The target was a YdhG-like domain-containing protein, possibly represented here by just one of its domains. The site combined tyrosine-rich strands with neighboring loops, offering both aromatic surfaces and hydrogen-bonding groups to the binder, a nanobody. All structures and binding effects described here were predicted by computation rather than measured in a laboratory.

Target sequence: MSSTFLTVDEYIDSLSGKAKANATIVRKIIKESAPDAEEGIFYNMPGYKLNGPLVYFASYEKHIGFYPTPSGIETFKRELAIYKSAKGSVQFPLSKPMPLKLISKIVKFRVKDNLRLRVSPS

Starting nanobody: QVQLVESGGGLVQAGGSLRLSCAASRSISDDYLMGWYRQAPGKQRELVADITGLGDAYYADSVKGRFTIARDNAKNTAYLQMNSLKPEDTAVYYCNAADIFTSRPPLWGQGTQVTVSS

The two are predicted to dock like this:
């Protein structure tokens, strides 16, 4: 199986305009909120792992797709109610400001949720 | 377990069209990423297009503007409409489905041959 991109840098470099600006700031907020997470390309999109899947995002024509898993969506369901969503995903329109504070809150919750289930190697 | 059943391949002249279908044998979550990969003789398997449960699609540059992926979540089926086909599109096309929130291996179809003659 081959991927179109090898790194998140390459992924963002392929974007332009609002899509690139929004993907760049979303990446920054995720990295600040989960500094210990492994960043990479998974399923042809930027993704983050910390004791398993943490969050993913992808840039589409008219929105950022954000994938904080079902626990992230359910926990923040009220604050996400204005966005189109599914069990593990939500769309943030490029026509509106990115909800950076909300993204940070969700990522920090996902960190705590993943670390609660952490099994220490020994 | 869940199987992916592809259909719609065949032989077509350059400039023609085909529509591939990929149906899951049992219900799968809307969180599955569904897509199509292709492999030409002597080449690595490459991503052609994929689509999320919310309808967000990605296309490889080589097919952008010519191929359209769509999904019917109620039928657990993905479709690849292939227009303006070129001899370079000749390959075995594989359906793929992955639950991006688990460590489970992706599901793969058995493949369907697409042959584009000049």
């Amino acid at each position: 199986m081959s991927s179109t991109f090898l790194t998140v840098d390459e992924y963002i470099d392929s974007l332009s305009g609002k899509a690139k600006a929004n993907a760049t700031i979303v990446r920054k907020i995720i990295k600040e909120s989960a500094p210990d997470a492994e960043e990479g390309i998974f399923y042809n999109m930027p993704g983050y792992k910390l004791n398993g899947p943490l969050v993913y995002f992808a840039s589409y024509e008219k929105h950022i797709g954000f994938y904080p898993t079902p626990s992230g969506i359910e926990t923040f369901k009220r604050e996400l109610a204005i966005y189109k969503s599914a069990k593990g995903s939500v769309q943030f329109p490029l026509s509106k400001p990115m909800p950076l504070k909300l993204i940070s809150k969700i990522v920090k919750f996902r960190v705590k949720d993943n670390l609660r289930l952490r099994v220490s190697p020994s | 377990q869940v199987q992916l059943v592809e259909s719609g391949g065949g032989l077509v002249q350059a400039g023609g069209s085909l529509r591939l279908s990929c149906a899951a044998s049992r219900s799968i979550s809307d969180d599955y990423l569904m897509g199509w990969y292709r492999q030409a003789p002597g080449k690595q398997r490459e991503l052609v297009a994929d689509i999320t449960g919310l309808g967000d699609a990605y296309y490889a540059d080589s097919v952008k503007g010519r191929f359209t992926i769509a999904r019917d979540n109620a039928k657990n089926t993905a479709y690849l409409q292939m227009n303006s086909l070129k001899p370079e599109d000749t390959a075995v096309y594989y359906c793929n489905a992955a639950d991006i929130f688990t460590s489970r291996p992706p599901l793969w179809g058995q493949g369907t041959q697409v042959t584009v003659s000049s």

Residues are numbered sequentially along each chain, not by an antibody scheme. At the start, the nanobody's CDR3 loop lay against target Tyr43, Tyr56 and Tyr67. CDR2 reached target Tyr60, His63 and the stretch from Lys84 to Gln91, while CDR1 met target Lys87 and Gly88. Each round altered the best design so far and was compared with it.

Round 1 made the CDR2 substitutions Thr52Leu and Asp56Ser, and predicted affinity decreased. Leucine rested against target Tyr67 as threonine had. Serine kept the contact with target Tyr60 and the hydrogen bond to His63, but lost the bond to Gln91. That loss, or the removal of a polar group at binder position 52, may have mattered. The starting design stayed.

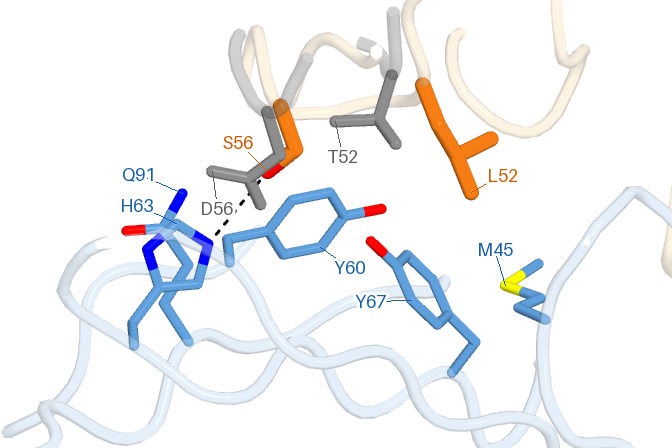
Thr52Leu and Asp56Ser near target Tyr60, His63, Tyr67 and Gln91, with old side chains in gray, new ones in orange and target residues in blue. These views use one predicted model apiece and draw its polar contacts as dashes; the text counts only contacts that most of the models share.

Round 2 combined Asp50Pro and Asp56Pro in CDR2 with Asp99Ser in CDR3. Predicted affinity decreased sharply, so none was kept. Pro56 had no polar side chain to bond with target His63 and Gln91, while binder positions 50 and 99 lost only faint contacts. Binder Leu54 traded target Lys84 and Ser85 for Tyr60 and Tyr67, suggesting that the rigid prolines had shifted the loop.

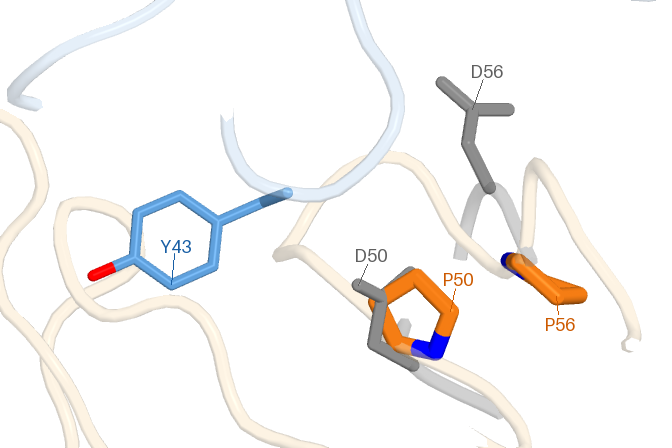
Asp50Pro and Asp56Pro with target Tyr43, the old binder overlaid on the new pose.

With Tyr58His in CDR2 and Ile100Met in CDR3, round 3 increased predicted affinity and became the best design so far. Histidine gave up tyrosine's hydrogen bond to target Thr4 and only grazed Asn44. Methionine preserved the contacts with target Tyr43, Tyr56 and Tyr67, including a backbone hydrogen bond to Tyr56, and added Met45. Its flexible, nonpolar chain plausibly suited these rings, though neither substitution was tested alone.

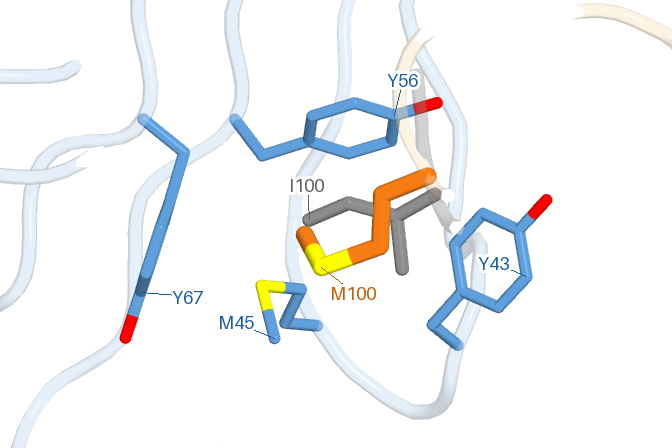
Ile100Met among target Tyr43, Met45, Tyr56 and Tyr67.

Round 4 tried Thr102Ser and Ser103Tyr in CDR3, leaving predicted affinity essentially unchanged. Binder position 102 still just brushed target Pro53. The new tyrosine lay against target Gly52 and Pro53 and hydrogen-bonded to the Gly52 backbone, but these extra contacts brought no evident net benefit. The round 3 design remained.

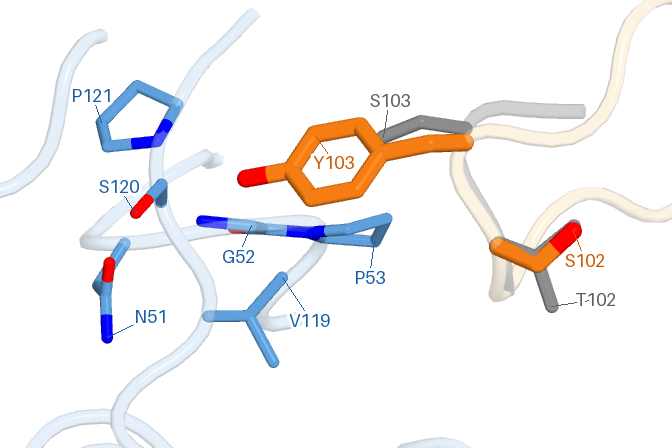
Thr102Ser and Ser103Tyr beside target Asn51, Gly52 and Pro53.

Round 5 added Asp31Asn in CDR1 to the reversions His58Tyr and Met100Ile, and predicted affinity decreased. Asn31 lost aspartate's hydrogen bond to the target Gly88 backbone and loosened against Lys87, while Tyr58 regained target Thr4. Ile100 now made the same contacts as methionine, so reaching target Met45 could not by itself explain round 3. The variant was discarded.

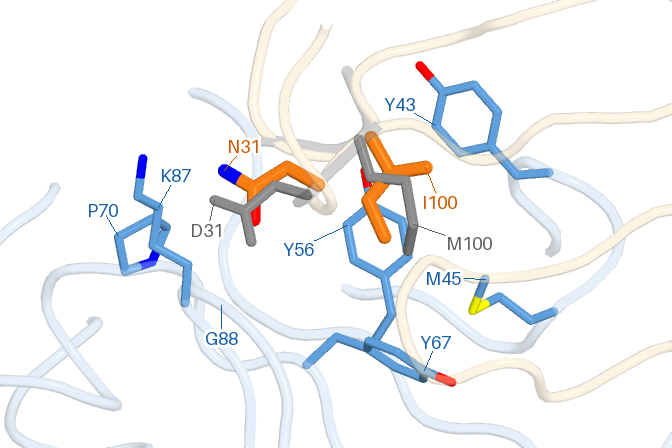
Met100Ile and Asp31Asn with target Tyr43, Met45, Tyr56, Tyr67, Lys87 and Gly88.

In round 6, Thr52Asp in CDR2 and Ser103Arg in CDR3 increased predicted affinity, and both were carried forward. Aspartate stayed against target Tyr67 and added a hydrogen bond to it, a natural pairing for a carboxylate and a tyrosine. Where serine had skimmed target Pro53, the longer arginine bonded to Asn51. Either new bond could have contributed.

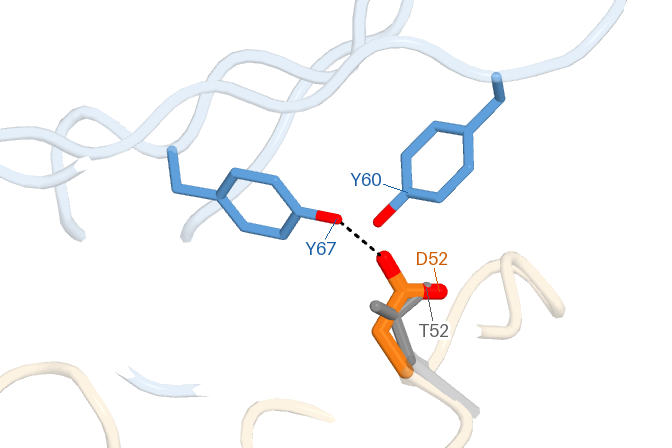
Thr52Asp beside target Tyr60 and Tyr67.

Round 7 brought Tyr59Phe in CDR2 together with Asp99Glu and Arg103Leu in CDR3. A large decrease in predicted affinity followed, and they were dropped. Binder positions 59 and 99 had little contact before or after, but leucine could not keep the hydrogen bond to target Asn51. Binder Met100 also lost target Tyr56, and binder Asp52 its close fit against Tyr67. These losses apparently outweighed new contacts with target Met1 and Tyr43.

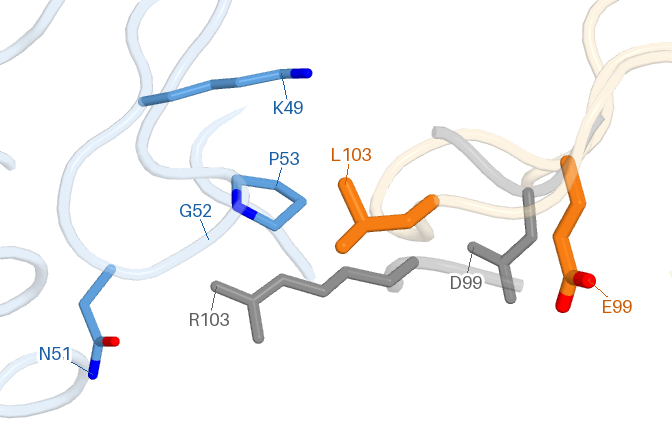
Arg103Leu and Asp99Glu with target Lys49, Asn51, Gly52 and Pro53.

For round 8, Asp30Thr and Asp31Asn in CDR1 joined Asp56Ser in CDR2. Predicted affinity increased, giving a new best design so far. Thr30 gained light contact with target Ala86 and Lys87, and Asn31 held Lys87 without the Gly88 bond. Unlike in round 1, Ser56 bonded to both target His63 and Gln91. The contacts did not clearly explain the gain, but two of these substitutions had appeared in losing variants, so context probably mattered.

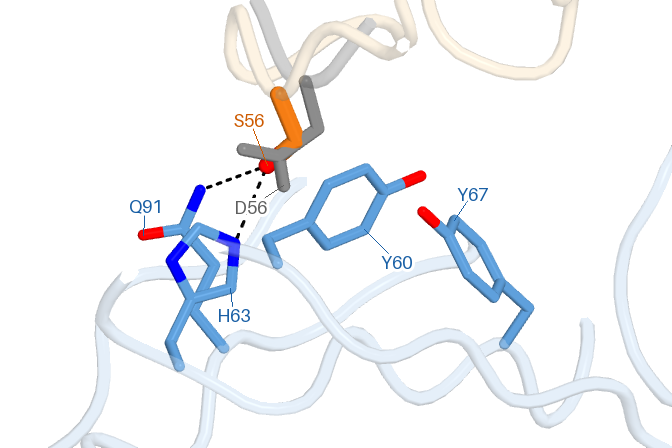
Asp56Ser with target Tyr60, His63, Tyr67 and Gln91.

Asp52Leu in CDR2 and Asp99Phe in CDR3, the substitutions of round 9, decreased predicted affinity steeply. Leucine still touched target Tyr67 but could not hydrogen-bond to it, and nearby binder Leu54 lost target Ser89. Phenylalanine, like aspartate, hardly reached target Tyr43. Together with round 1, this suggested that binder position 52 favored a polar group. The round 8 design stood.

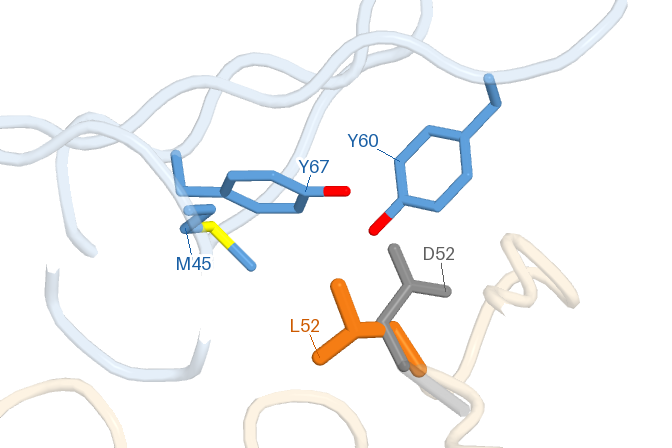
Asp52Leu near target Met45, Tyr60 and Tyr67.

Round 10 tested Asn31Asp in CDR1 with Ser56Asn and Ala57Pro in CDR2; predicted affinity decreased, and none was retained. Asp31 recovered the hydrogen bond to target Gly88, Asn56 matched serine's contacts, and binder position 57 still only grazed target Tyr60. The contacts left the decline unexplained, although proline may have strained the loop.

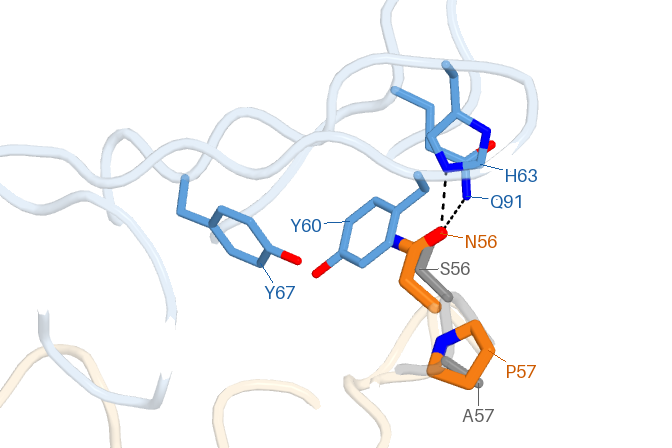
Ser56Asn and Ala57Pro near target Tyr60, His63 and Gln91.

Round 11 paired Ser56Ile in CDR2 with Phe101Leu in CDR3, and predicted affinity decreased greatly. The variant could not be placed reliably on the target and was set aside. Isoleucine removed the hydroxyl suited to target His63 and Gln91. Leucine replaced a ring that had spanned target Tyr56, Tyr67, Thr69, Pro70 and Gly88. Either loss might have undermined the interface.

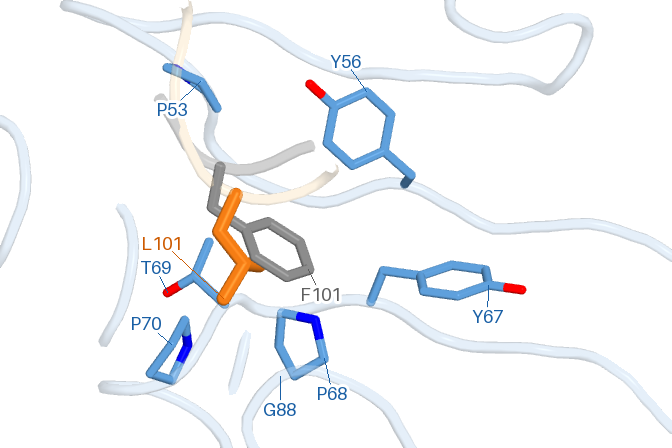
Phe101Leu near target Tyr56, Tyr67, Thr69, Pro70 and Gly88, with the variant overlaid on the earlier design's pose.

After round 12 introduced Leu54Gln and His58Tyr in CDR2, predicted affinity decreased markedly, and neither was adopted. The binding geometry was too uncertain to assign new contacts. Leucine had nestled against target Lys84, Ser85, Ala86, Ser89 and Gln91, whereas histidine had only skimmed Tyr60. Since binder Tyr58 had been accommodated earlier, the polar glutamine seemed the likelier cause.

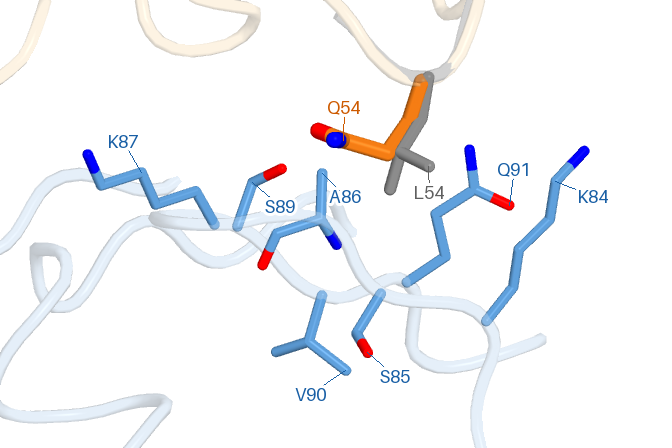
Leu54Gln beside target Lys84, Ser85, Ala86, Ser89 and Gln91, with the variant superimposed on the earlier design's pose.

Round 13 made Ala57Gln in CDR2 and Asp99Tyr in CDR3, with a decrease in predicted affinity. Glutamine got no more from target Tyr60 than alanine had. The backbones of binder Tyr99 and Met100 gained hydrogen bonds to target Tyr43, but binder Asn31 lost its hold on target Lys87. The exchange was perhaps unfavorable, and the round 8 design stayed.

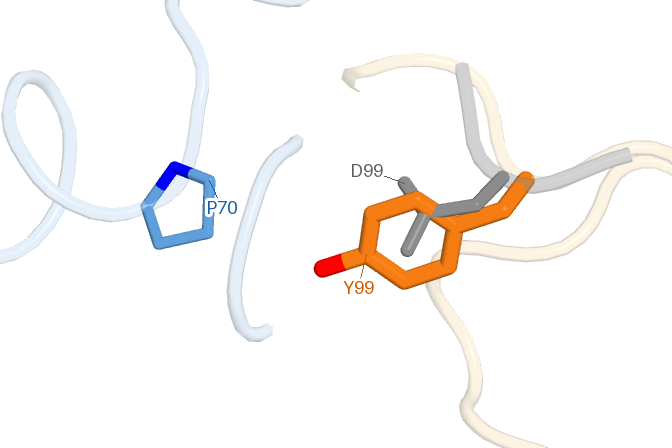
Asp99Tyr with target Pro70.

Leu54Ile and Ala57Leu, both in CDR2, decreased predicted affinity in round 14 and were not kept. Isoleucine retained most of leucine's contacts and added a backbone hydrogen bond to target Lys84, but lost Ser89. Leu57 remained marginal beside target Tyr60. Binder Asp61 picked up target Met1, while binder Asn31 again lost Lys87. Isoleucine's branching near the backbone may have fitted less well.

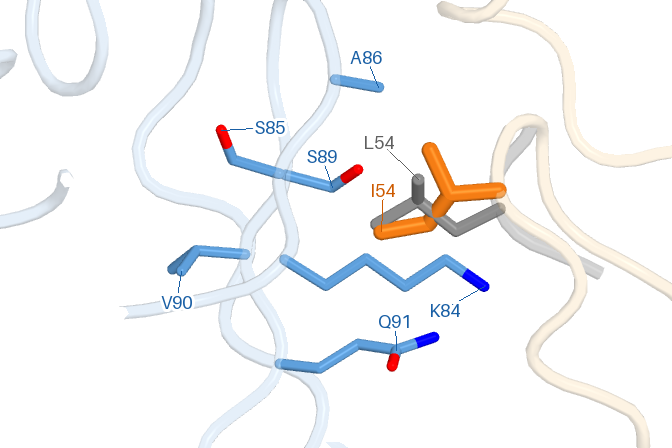
Leu54Ile against target Lys84, Ser85, Ala86, Ser89 and Gln91.

Round 15 combined Leu54Asp and Ser56Asp in CDR2 with Phe101Ser in CDR3. Predicted affinity decreased sharply, no dependable binding arrangement emerged, and the variant was dropped. Aspartate at binder position 56 had previously bonded well to target His63 and Gln91. Replacing two broadly contacting hydrophobic side chains with small polar ones was therefore the more plausible problem.

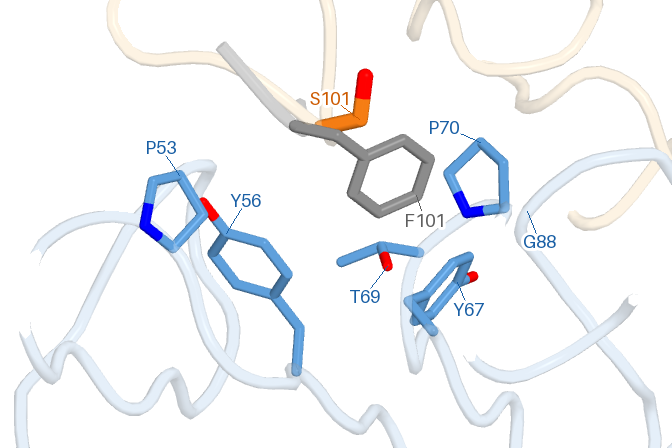
Phe101Ser near target Tyr56, Tyr67, Thr69 and Pro70, with the variant laid over the earlier design's pose.

Round 16 tried Thr30Pro in CDR1, Leu54Phe in CDR2 and Met100Glu in CDR3, and the decrease in predicted affinity was large. The variant's placement was uncertain, and it was not kept. Threonine had made only light contact, but phenylalanine may have been too bulky for leucine's niche. Glutamate would have put a charge where methionine had lain among the target's tyrosines.

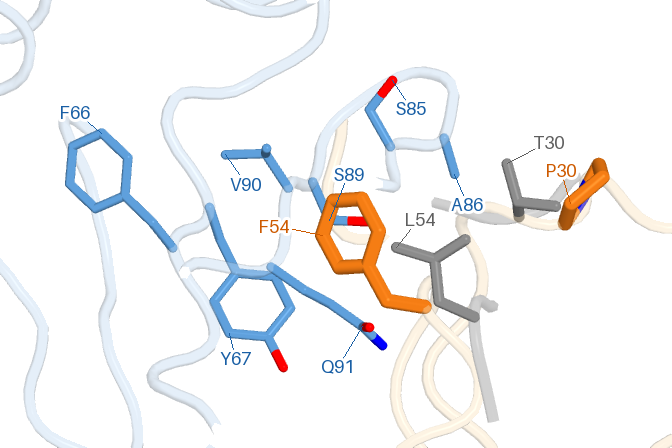
Leu54Phe and Thr30Pro with target Ser85, Ala86, Ser89 and Gln91, the variant overlaid on the earlier design's pose.

The round 8 design was the best overall, with a confidently modelled interface and far higher predicted affinity than the start. It carried Asp30Thr, Asp31Asn, Thr52Asp, Asp56Ser, Tyr58His, Ile100Met and Ser103Arg.

Final nanobody: QVQLVESGGGLVQAGGSLRLSCAASRSISTNYLMGWYRQAPGKQRELVADIDGLGSAHYADSVKGRFTIARDNAKNTAYLQMNSLKPEDTAVYYCNAADMFTRRPPLWGQGTQVTVSS

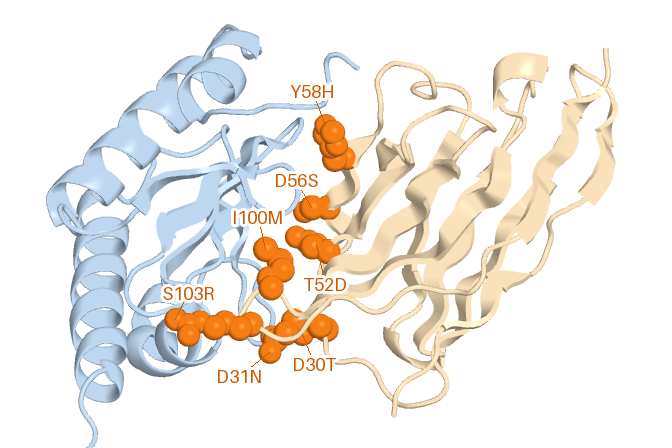
The whole final complex, with the target in pale blue, the binder in pale orange and side chains that differ from the start as orange spheres.

Because substitutions always came in groups, the preferences of single positions remain inferences. The predictions favored a hydrophobic center, with methionine at binder position 100 and phenylalanine at 101 covering the patch around target Tyr43, Met45, Tyr56 and Tyr67. They also favored leucine at binder position 54, against the target's Lys84 to Gln91 stretch. Around these, the preferred side chains were polar: binder Asp52 for target Tyr67, Ser56 for target His63 and Gln91, and Asn31 against target Lys87. Binder Arg103 was retained, though its bond to target Asn51 was not among the final design's main contacts.

The predictions argued against charge at binder positions 54 and 100, smaller side chains at 101, nonpolar ones at 52 and 56, and prolines in CDR2. Every variant that replaced binder Leu54, Ala57 or Asp99 fared worse, although the last two scarcely touched the target. Extra contacts at the edge were not enough in themselves, and the favored designs kept the hydrophobic center and its neighboring hydrogen bonds intact.